# Varying a nanobody against phosphoinositide-3-kinase regulatory subunit 4

The target is a *Fluviicola* protein annotated as phosphoinositide-3-kinase regulatory subunit 4, possibly just one domain of it. Its site combines helices, loops and a little strand, and presents charged side chains alongside exposed backbone. The binder is a 113-residue nanobody.

Target sequence: MTTHIQTIYTEDKTPFADTVNSWLEGLGFHVLPFQENDELTEKIDAVVIFHDNHNFDKRTAELRDLFEIHQAPIHKIDLSGTMNVALSHLSLFFDRTKCKDVLFIGSEGIKDHPKMDFFKEKWNL

Starting nanobody: QVQLQESGGGLVQPGGSLRLSCAASGTDEPLIKLGWYRQAPGKERELVASINILDSTKYAESVEGRFTISRDNVKNTLYLQMNSLKPEDTAMYYCRDLKYGSWGQGTQVTVSS

The two are predicted to dock like this:
């Protein structure tokens, strides 16, 4: 096992969660819903944000700001960038942070982004 | 369960310096996020400084530029270097594991001429 991850959280009942939950479960991760409350916010060790060229919808930006206030490490994956770099940087992020409880988020348009399928097919533990 | 033990407090003159230490035991892994708090008599505990596992730091406005938080993951120890101490820095200082909420027992810092 190349990571310390115990649980990946995705925002319940969102289009982004619908697109990533089965992928992450298929990789062997335990996936649970994130609903914002003080206890669960404190539990999150790191946040991964998928975006296209820094275009964040309002909810994604609010969550980014929340976790910046809580000093959780945040890693942003720019789907407009070079995918081999994005793949290696995510793996390095997990190694550096030793995170156990990770929140994955992304703006609504990310579910249909053409590079999202590429990322899902190529990133592995 | 992680246990936290502070040391390094004492009596110092205004303008002096102290270095506080907080040893963590009960785990082999680096703690995710740590902080120093302080409490003066009759007041609430306040955050002084915090540091995450990537060494990102935050400071209370009243201590910024004078205090430095740091960590040594090999020794599993948190530090607070306190320079240019003022009488208003007099307080009991506590380290805290900010993910799980554990507190140390505290170490007294007294700044008096």
């Amino acid at each position: 096992m190349t990571t310390h991850i115990q649980t990946i959280y995705t925002e319940d009942k969102t289009p982004f969660a619908d697109t990533v939950n089965s992928w992450l479960e298929g990789l062997g991760f335990h996936v649970l819903p994130f609903q914002e409350n003080d206890e669960l916010t404190e539990k999150i060790d790191a946040v991964v944000i998928f975006h296209d060229n820094h275009n964040f919808d309002k909810r994604t930006a609010e969550l980014r700001d929340l976790f910046e206030i809580h000093q959780a490490p945040i890693h942003k994956i720019d789907l407009s960038g070079t995918m081999n770099v994005a793949l290696s940087h995510l793996s390095l992020f997990f190694d550096r942070t030793k995170c156990k409880d990770v929140l994955f988020i992304g703006s609504e348009g990310i579910k249909d982004h053409p590079k999202m399928d590429f990322f899902k097919e190529k990133w592995n533990l | 369960q992680v246990q936290l033990q502070e040391s390094g407090g004492g009596l110092v003159q205004p303008g002096g310096s102290l270095r506080l230490s907080c040893a963590a035991s009960g785990t082999d892994e680096p703690l995710i996020k740590l902080g120093w708090y302080r409490q003066a008599p009759g007041k609430e505990r306040e955050l002084v400084a915090s540091i995450n596992i990537l060494d990102s730091t935050k400071y209370a406005e009243s201590v910024e530029g004078r205090f430095t938080i740091s960590r040594d993951n090999v020794k599993n120890t948190l530090y607070l270097q306190m320079n240019s101490l003022k009488p208003e820095d007099t307080a009991m200082y506590y380290c805290r594991d900010l993910k799980y909420g554990s507190w140390g027992q505290g170490t007294q810092v007294t700044v008096s001429s």

Numbering runs sequentially along each chain and follows no antibody scheme. All structures and binding effects here are computed estimates, yet to be confirmed by experiment. Each variant is built on and compared with the reference, the leading design at that point.

## I32K and L54M

In the binder's CDR1, Ile32 only grazes the target's Asp45, Thr97 and Lys98. In CDR2, Leu54 rests against the target's Pro73, Arg96 and Thr97. Together, I32K and L54M seem to do little for predicted binding, and the reference stays.

Lys32 lies against target Asp45 and Lys98 and hydrogen-bonds to the latter's backbone, while Met54 keeps leucine's partners. The effects may be small, or may cancel.

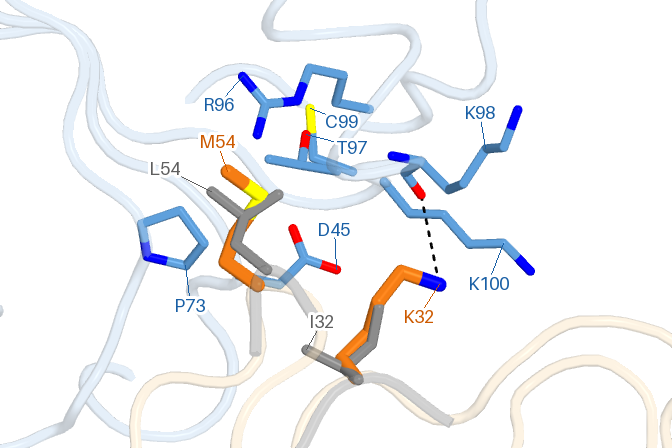
I32K and L54M near target Asp45, Pro73, Arg96 and Lys98, with old side chains gray, new ones orange and target residues blue. The close-ups each come from a single predicted structure, whose polar contacts are dashed; the discussion ignores those that don't recur across predictions.

## E29D and I32R

The binder's Glu29, in CDR1, forms a salt bridge with target Lys100, and Ile32 still makes only glancing contact. With E29D and I32R, modelled affinity increases, and this variant becomes the reference.

The shorter Asp29 keeps the bridge and sits against that lysine. Arg32 forms a salt bridge with target Asp45 and a hydrogen bond to the Lys98 backbone, which binder Pro30 also approaches, meeting that residue. Arginine's reach and charge plausibly suit this spot, although the credit belongs to the pair.

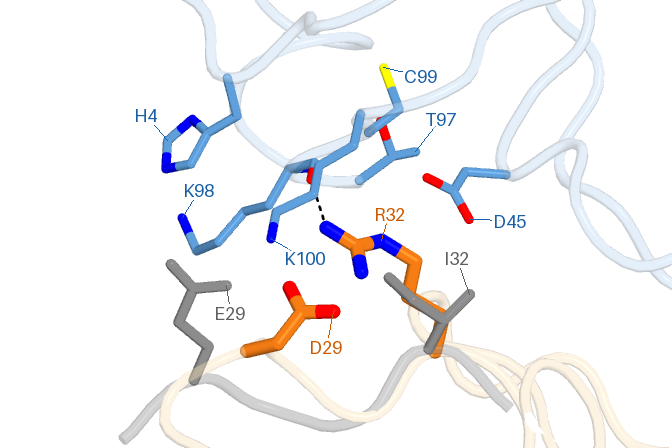
E29D and I32R near target Asp45, Lys98 and Lys100.

## R32T and L54V

These mutations shorten binder Arg32, which links target Asp45 and Lys98, and binder Leu54, which covers target Pro73, Arg96 and Thr97. The prediction is much worse, so both are discarded.

No reliable bound arrangement emerges. Threonine lacks arginine's charge and valine lacks leucine's reach, and either loss could be responsible.

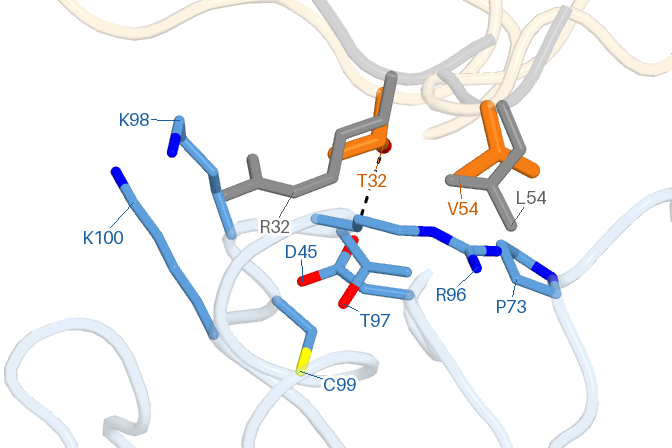
R32T and L54V near target Asp45, Pro73, Arg96 and Lys98.

## L54M

Here binder Leu54, lying against target Pro73, Arg96 and Thr97, changes alone. Under L54M, computed binding is weaker, and leucine stays.

Methionine meets the same residues, so the contacts do not explain the loss. Its flexible chain may fit less snugly, a cost that Lys32 could have masked in the earlier pairing.

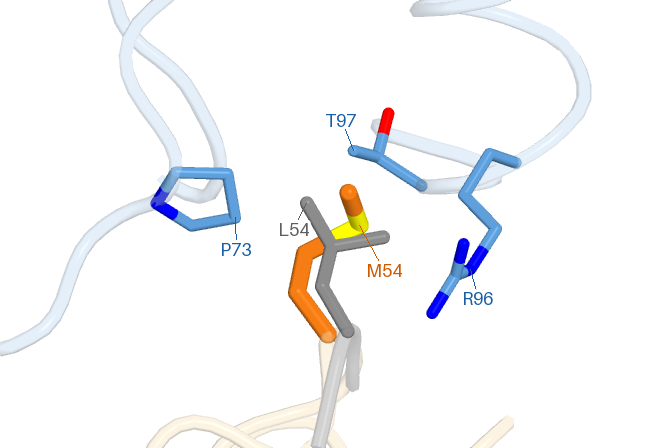
L54M beside target Pro73, Arg96 and Thr97.

## R32F and K58Y

Binder Arg32 pairs with target Asp45. Binder Lys58, in CDR2, hydrogen-bonds to the backbone of target Ile69 and leans on Gln71. Introducing R32F and K58Y seems to hurt predicted binding, and neither is kept.

Phe32 touches target Asp45, Cys99 and Lys100 but can supply neither the salt bridge nor the side-chain hydrogen bond. Tyr58 merely brushes target Gln71. Both positions give up polar interactions, which probably accounts for the decline.

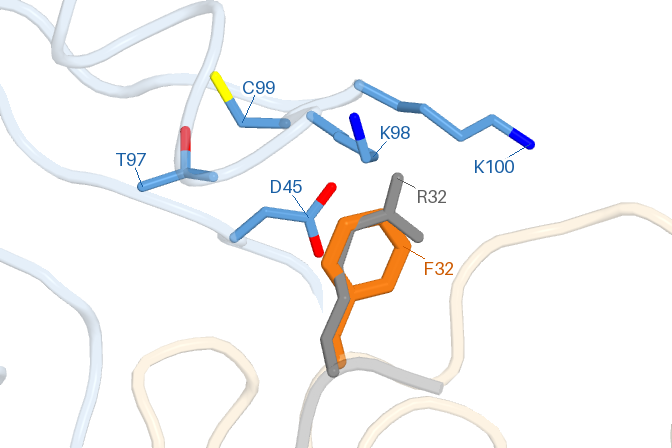
R32F near target Asp45, Lys98, Cys99 and Lys100.

## R32W

This mutation alone replaces binder Arg32, with its bonds to target Asp45 and the Lys98 backbone. With tryptophan there, affinity is expected to fall sharply, and the reference is unchanged.

The complex cannot be modelled with confidence. A rigid, bulky, neutral ring is probably a poor substitute for a flexible cation beside an aspartate.

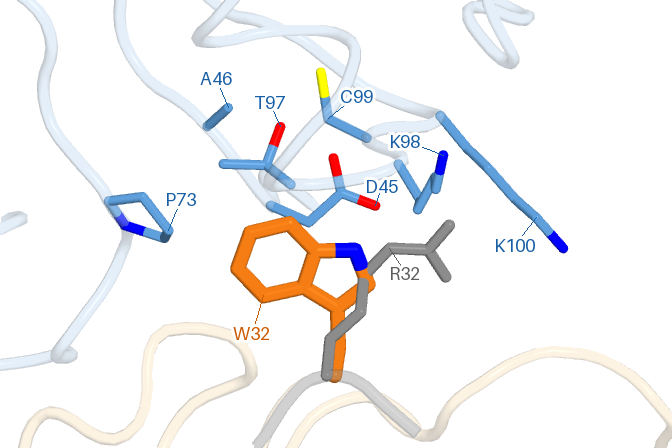
R32W near target Asp45, Pro73, Lys98 and Lys100.

## S56G

In the current reference, Ser56 of the binder's CDR2 makes only faint contact with target Gln71. The prediction for S56G is better, and it is carried forward.

Gly56 hydrogen-bonds to target Gln71 through its backbone, and binder Ser50 settles against the same residue. Binder Lys33 trades a salt bridge with target Glu42 for hydrogen bonds to the backbone of Glu42 and Ile44. Meanwhile, binder Asn52 and Lys58 lose their bonds to the backbone of target Gln71 and Ile69, respectively. Glycine's conformational freedom may let the loop seat more comfortably.

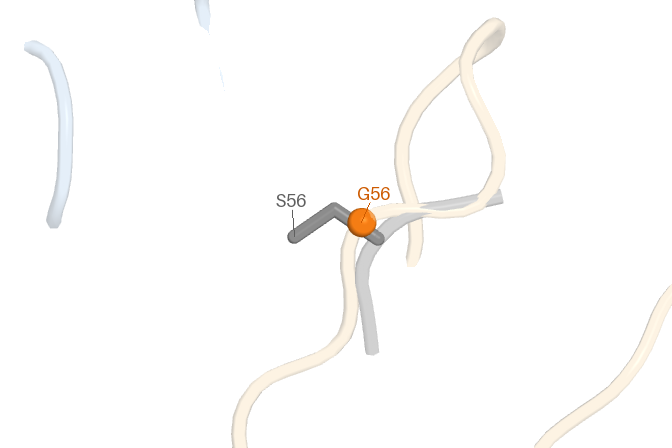
S56G, with no target residue close enough to be drawn.

## K58Y and L98F

Binder Lys58 now lies along target Glu68 and Ile69, while binder Leu98, in CDR3, skims target Glu42. Under K58Y and L98F, modelled binding is far weaker, and the pair is dropped.

Phe98 gains contact with target Glu42, but Tyr58 retains only a light touch on Gln71. Binder Asn52 recovers its bond to the target backbone, whereas Lys33 loses those to Glu42 and Ile44, and Arg32 leaves target Lys100. Both variants carrying Tyr58 fare poorly, although neither isolates it.

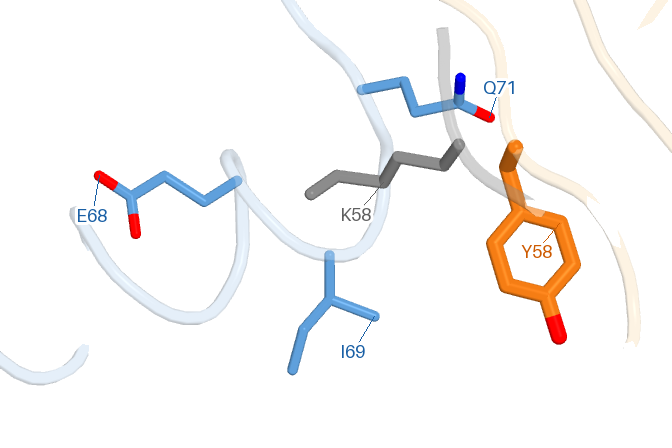
K58Y near target Glu68, Ile69 and Gln71.

## T57Q

Thr57, in the binder's CDR2, is at the fringe of target Gln71. The T57Q change seems to make no real difference to predicted binding, so the reference stands.

Gln57 is just as marginal a contact, suggesting that this side chain contributes little to the interface.

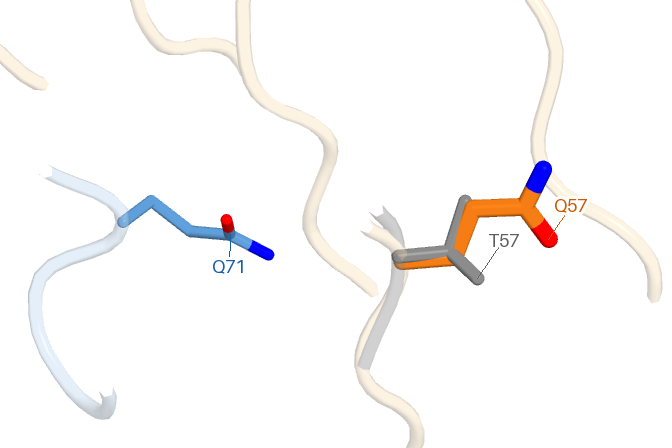
T57Q beside target Gln71.

## P30Y and T57Q

Binder Pro30, in CDR1, rests on target Lys98, and binder Thr57 remains at the edge of Gln71. With P30Y and T57Q, computed affinity rises, and both enter the reference.

Tyr30 spans target Lys98 and His4, and binder Ile53 gains contact with that lysine. Gln57 stays peripheral. Since T57Q alone was neutral, tyrosine probably supplies the gain, its broad ring suiting a histidine and the hydrocarbon stem of a lysine.

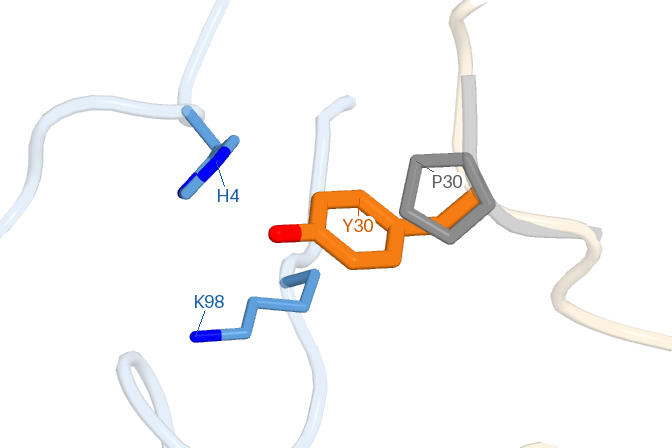
P30Y beside target His4 and Lys98.

## S50N and L98G

Ser50, in the binder's CDR2, fits against target Gln71 and hydrogen-bonds to it through both backbone and side chain. Binder Leu98 lightly touches target Glu42. For S50N with L98G, the forecast is much worse, and neither is retained.

No dependable complex results. Asparagine may crowd the glutamine, or glycine may loosen CDR3, but the two cannot be separated here.

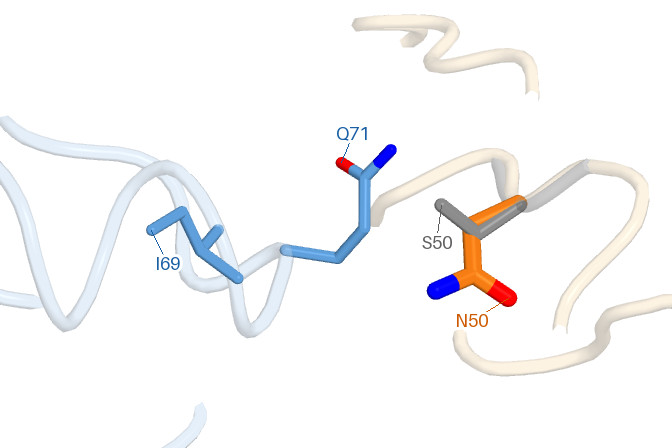
S50N, laid onto the earlier design's pose, near target Ile69 and Gln71.

## N52M and G56R

In CDR2, binder Asn52 hydrogen-bonds to target Gln71 and contacts Pro73, while the backbone of binder Gly56 also bonds to Gln71. Under N52M and G56R, predicted binding deteriorates greatly, so the reference holds.

The binder's placement becomes uncertain. Methionine cannot reproduce the amide's hydrogen bonding, and arginine adds bulk where removing a side chain helped. Either could upset the arrangement around target Gln71.

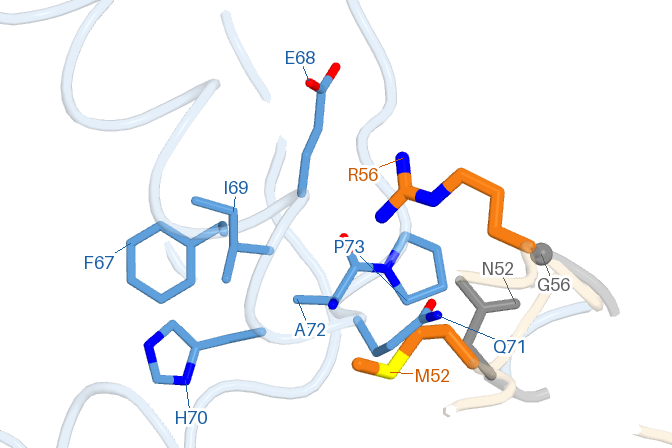
N52M and G56R, laid onto the earlier design's pose, near target Ile69, Gln71 and Pro73.

## K33R

Lys33, in the binder's CDR1, hydrogen-bonds to the backbone of target Glu42, Ile44 and His70 and lies against Gln71. Although it preserves the charge, K33R seems to hurt modelled binding, and lysine is kept.

Arg33 has the same partners, but its surroundings shift. Binder Asn52 leaves target Pro73 and bonds to the Gln71 backbone, while binder Lys58 loses target Ile69 and gains Gln71. Lysine's compact ammonium group may fit among the backbone carbonyls better than the wider guanidinium.

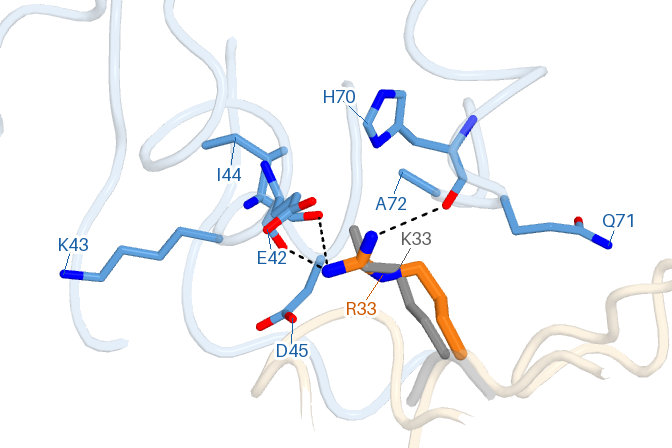
K33R near target Glu42, Ile44, His70 and Gln71.

## S50Y and K99N

Binder Ser50 sits closely against target Gln71. Binder Lys99, in CDR3, forms salt bridges with target Asp45 and Asp101 and hydrogen-bonds to the Lys43 backbone. With S50Y and K99N, affinity is expected to drop steeply, and both are set aside.

The model finds no convincing way to seat this variant. Tyrosine may be too large for serine's place, and the short, neutral asparagine cannot form salt bridges. Their shares of the loss are unknown.

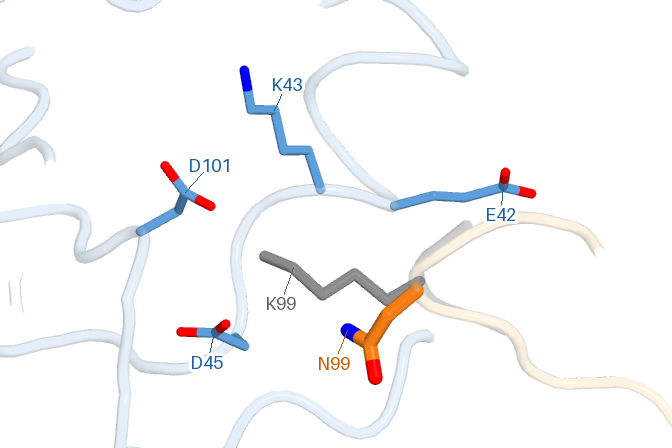
K99N, laid onto the earlier design's pose, near target Lys43, Asp45 and Asp101.

## Y100D

The binder's Tyr100, in CDR3, has only fleeting contact with the target's Lys100. The prediction for Y100D is far worse, so tyrosine remains.

No trustworthy binding position appears, even though aspartate might seem to complement the lysine. So slight an original contact does not explain this. The ring may support the shape of CDR3, or the new charge may be unwelcome near the target's aspartates.

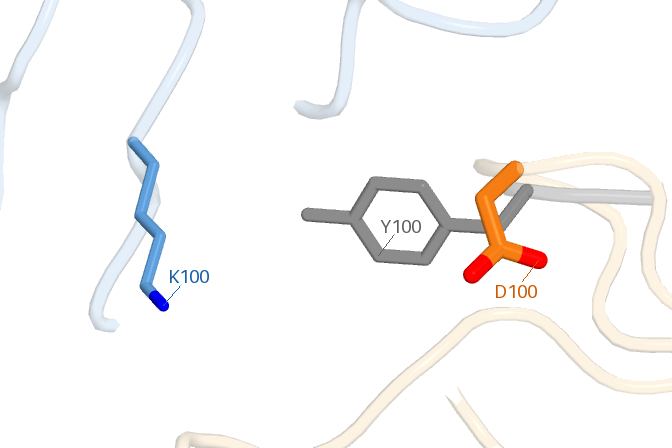
Y100D beside target Lys100.

## Y30P and R32I

These mutations restore the starting residues at both positions. Binder Tyr30 covers target His4 and Lys98. Binder Arg32 bonds to target Asp45 and the Lys98 backbone, while lying against the like-charged Lys100. Under Y30P and R32I, computed binding is much weaker, and the reference is retained.

Pro30 makes no consistent contact, and Ile32 touches target Asp45 and Pro73 without any polar bond. Binder Leu54 picks up target Phe93, but Ile53 loses Lys98. The decline is consistent with a weakened hold around target Asp45 and Lys98.

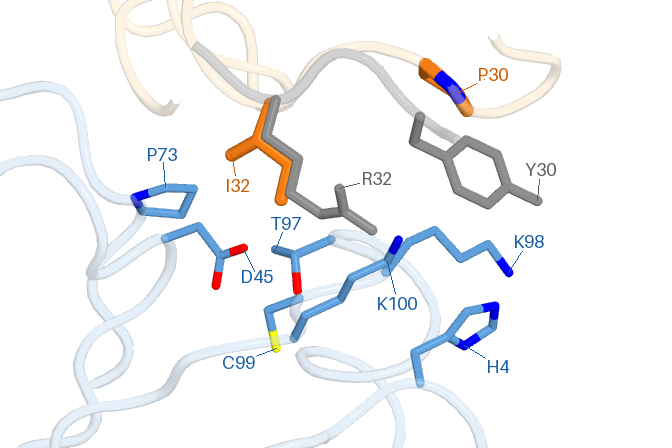
Y30P and R32I near target His4, Asp45, Pro73 and Lys98.

## The final design

The best design overall carries E29D, P30Y, I32R, S56G and T57Q. It is predicted to bind far better than the starting nanobody, and its interface is modelled with confidence.

Final nanobody: QVQLQESGGGLVQPGGSLRLSCAASGTDDYLRKLGWYRQAPGKERELVASINILDGQKYAESVEGRFTISRDNVKNTLYLQMNSLKPEDTAMYYCRDLKYGSWGQGTQVTVSS

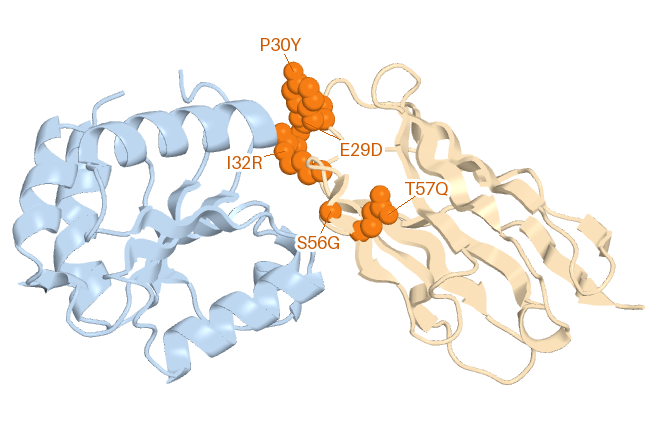
The whole final complex, with the target pale blue, the binder pale orange and side chains that differ from the start as orange spheres.

## What this target wants from a binder

The predictions favor long, positive side chains facing the target's acidic residues and exposed backbone. Binder Arg32 and Lys99 share target Asp45, with Lys99 also reaching Asp101, and binder Lys33 engages the backbone of target Glu42, Ile44 and His70. Binder Arg96 pairs with target Glu42, though it was never varied. The charges reverse at binder position 29, where an acid meets target Lys100.

Around target Gln71, the favored binder residues are small: Ser50 and Asn52 for hydrogen bonding, and Gly56 for its backbone. Nearby, binder Lys58 lies along target Glu68 and Ile69, while position 57 accepts threonine or glutamine. Binder Tyr30, Ile53 and Leu54 provide aromatic and aliphatic cover for target His4, Pro73 and the stretch from Arg96 to Lys98.

The predictions argue against tryptophan at binder position 32, arginine at 33, methionine at 54 and aspartate at 100, each unfavorable alone. More tentatively, because the evidence comes from paired mutations, they discourage other neutral residues at 32, larger side chains at 50, 52 and 56, tyrosine at 58 and loss of the charge at 99.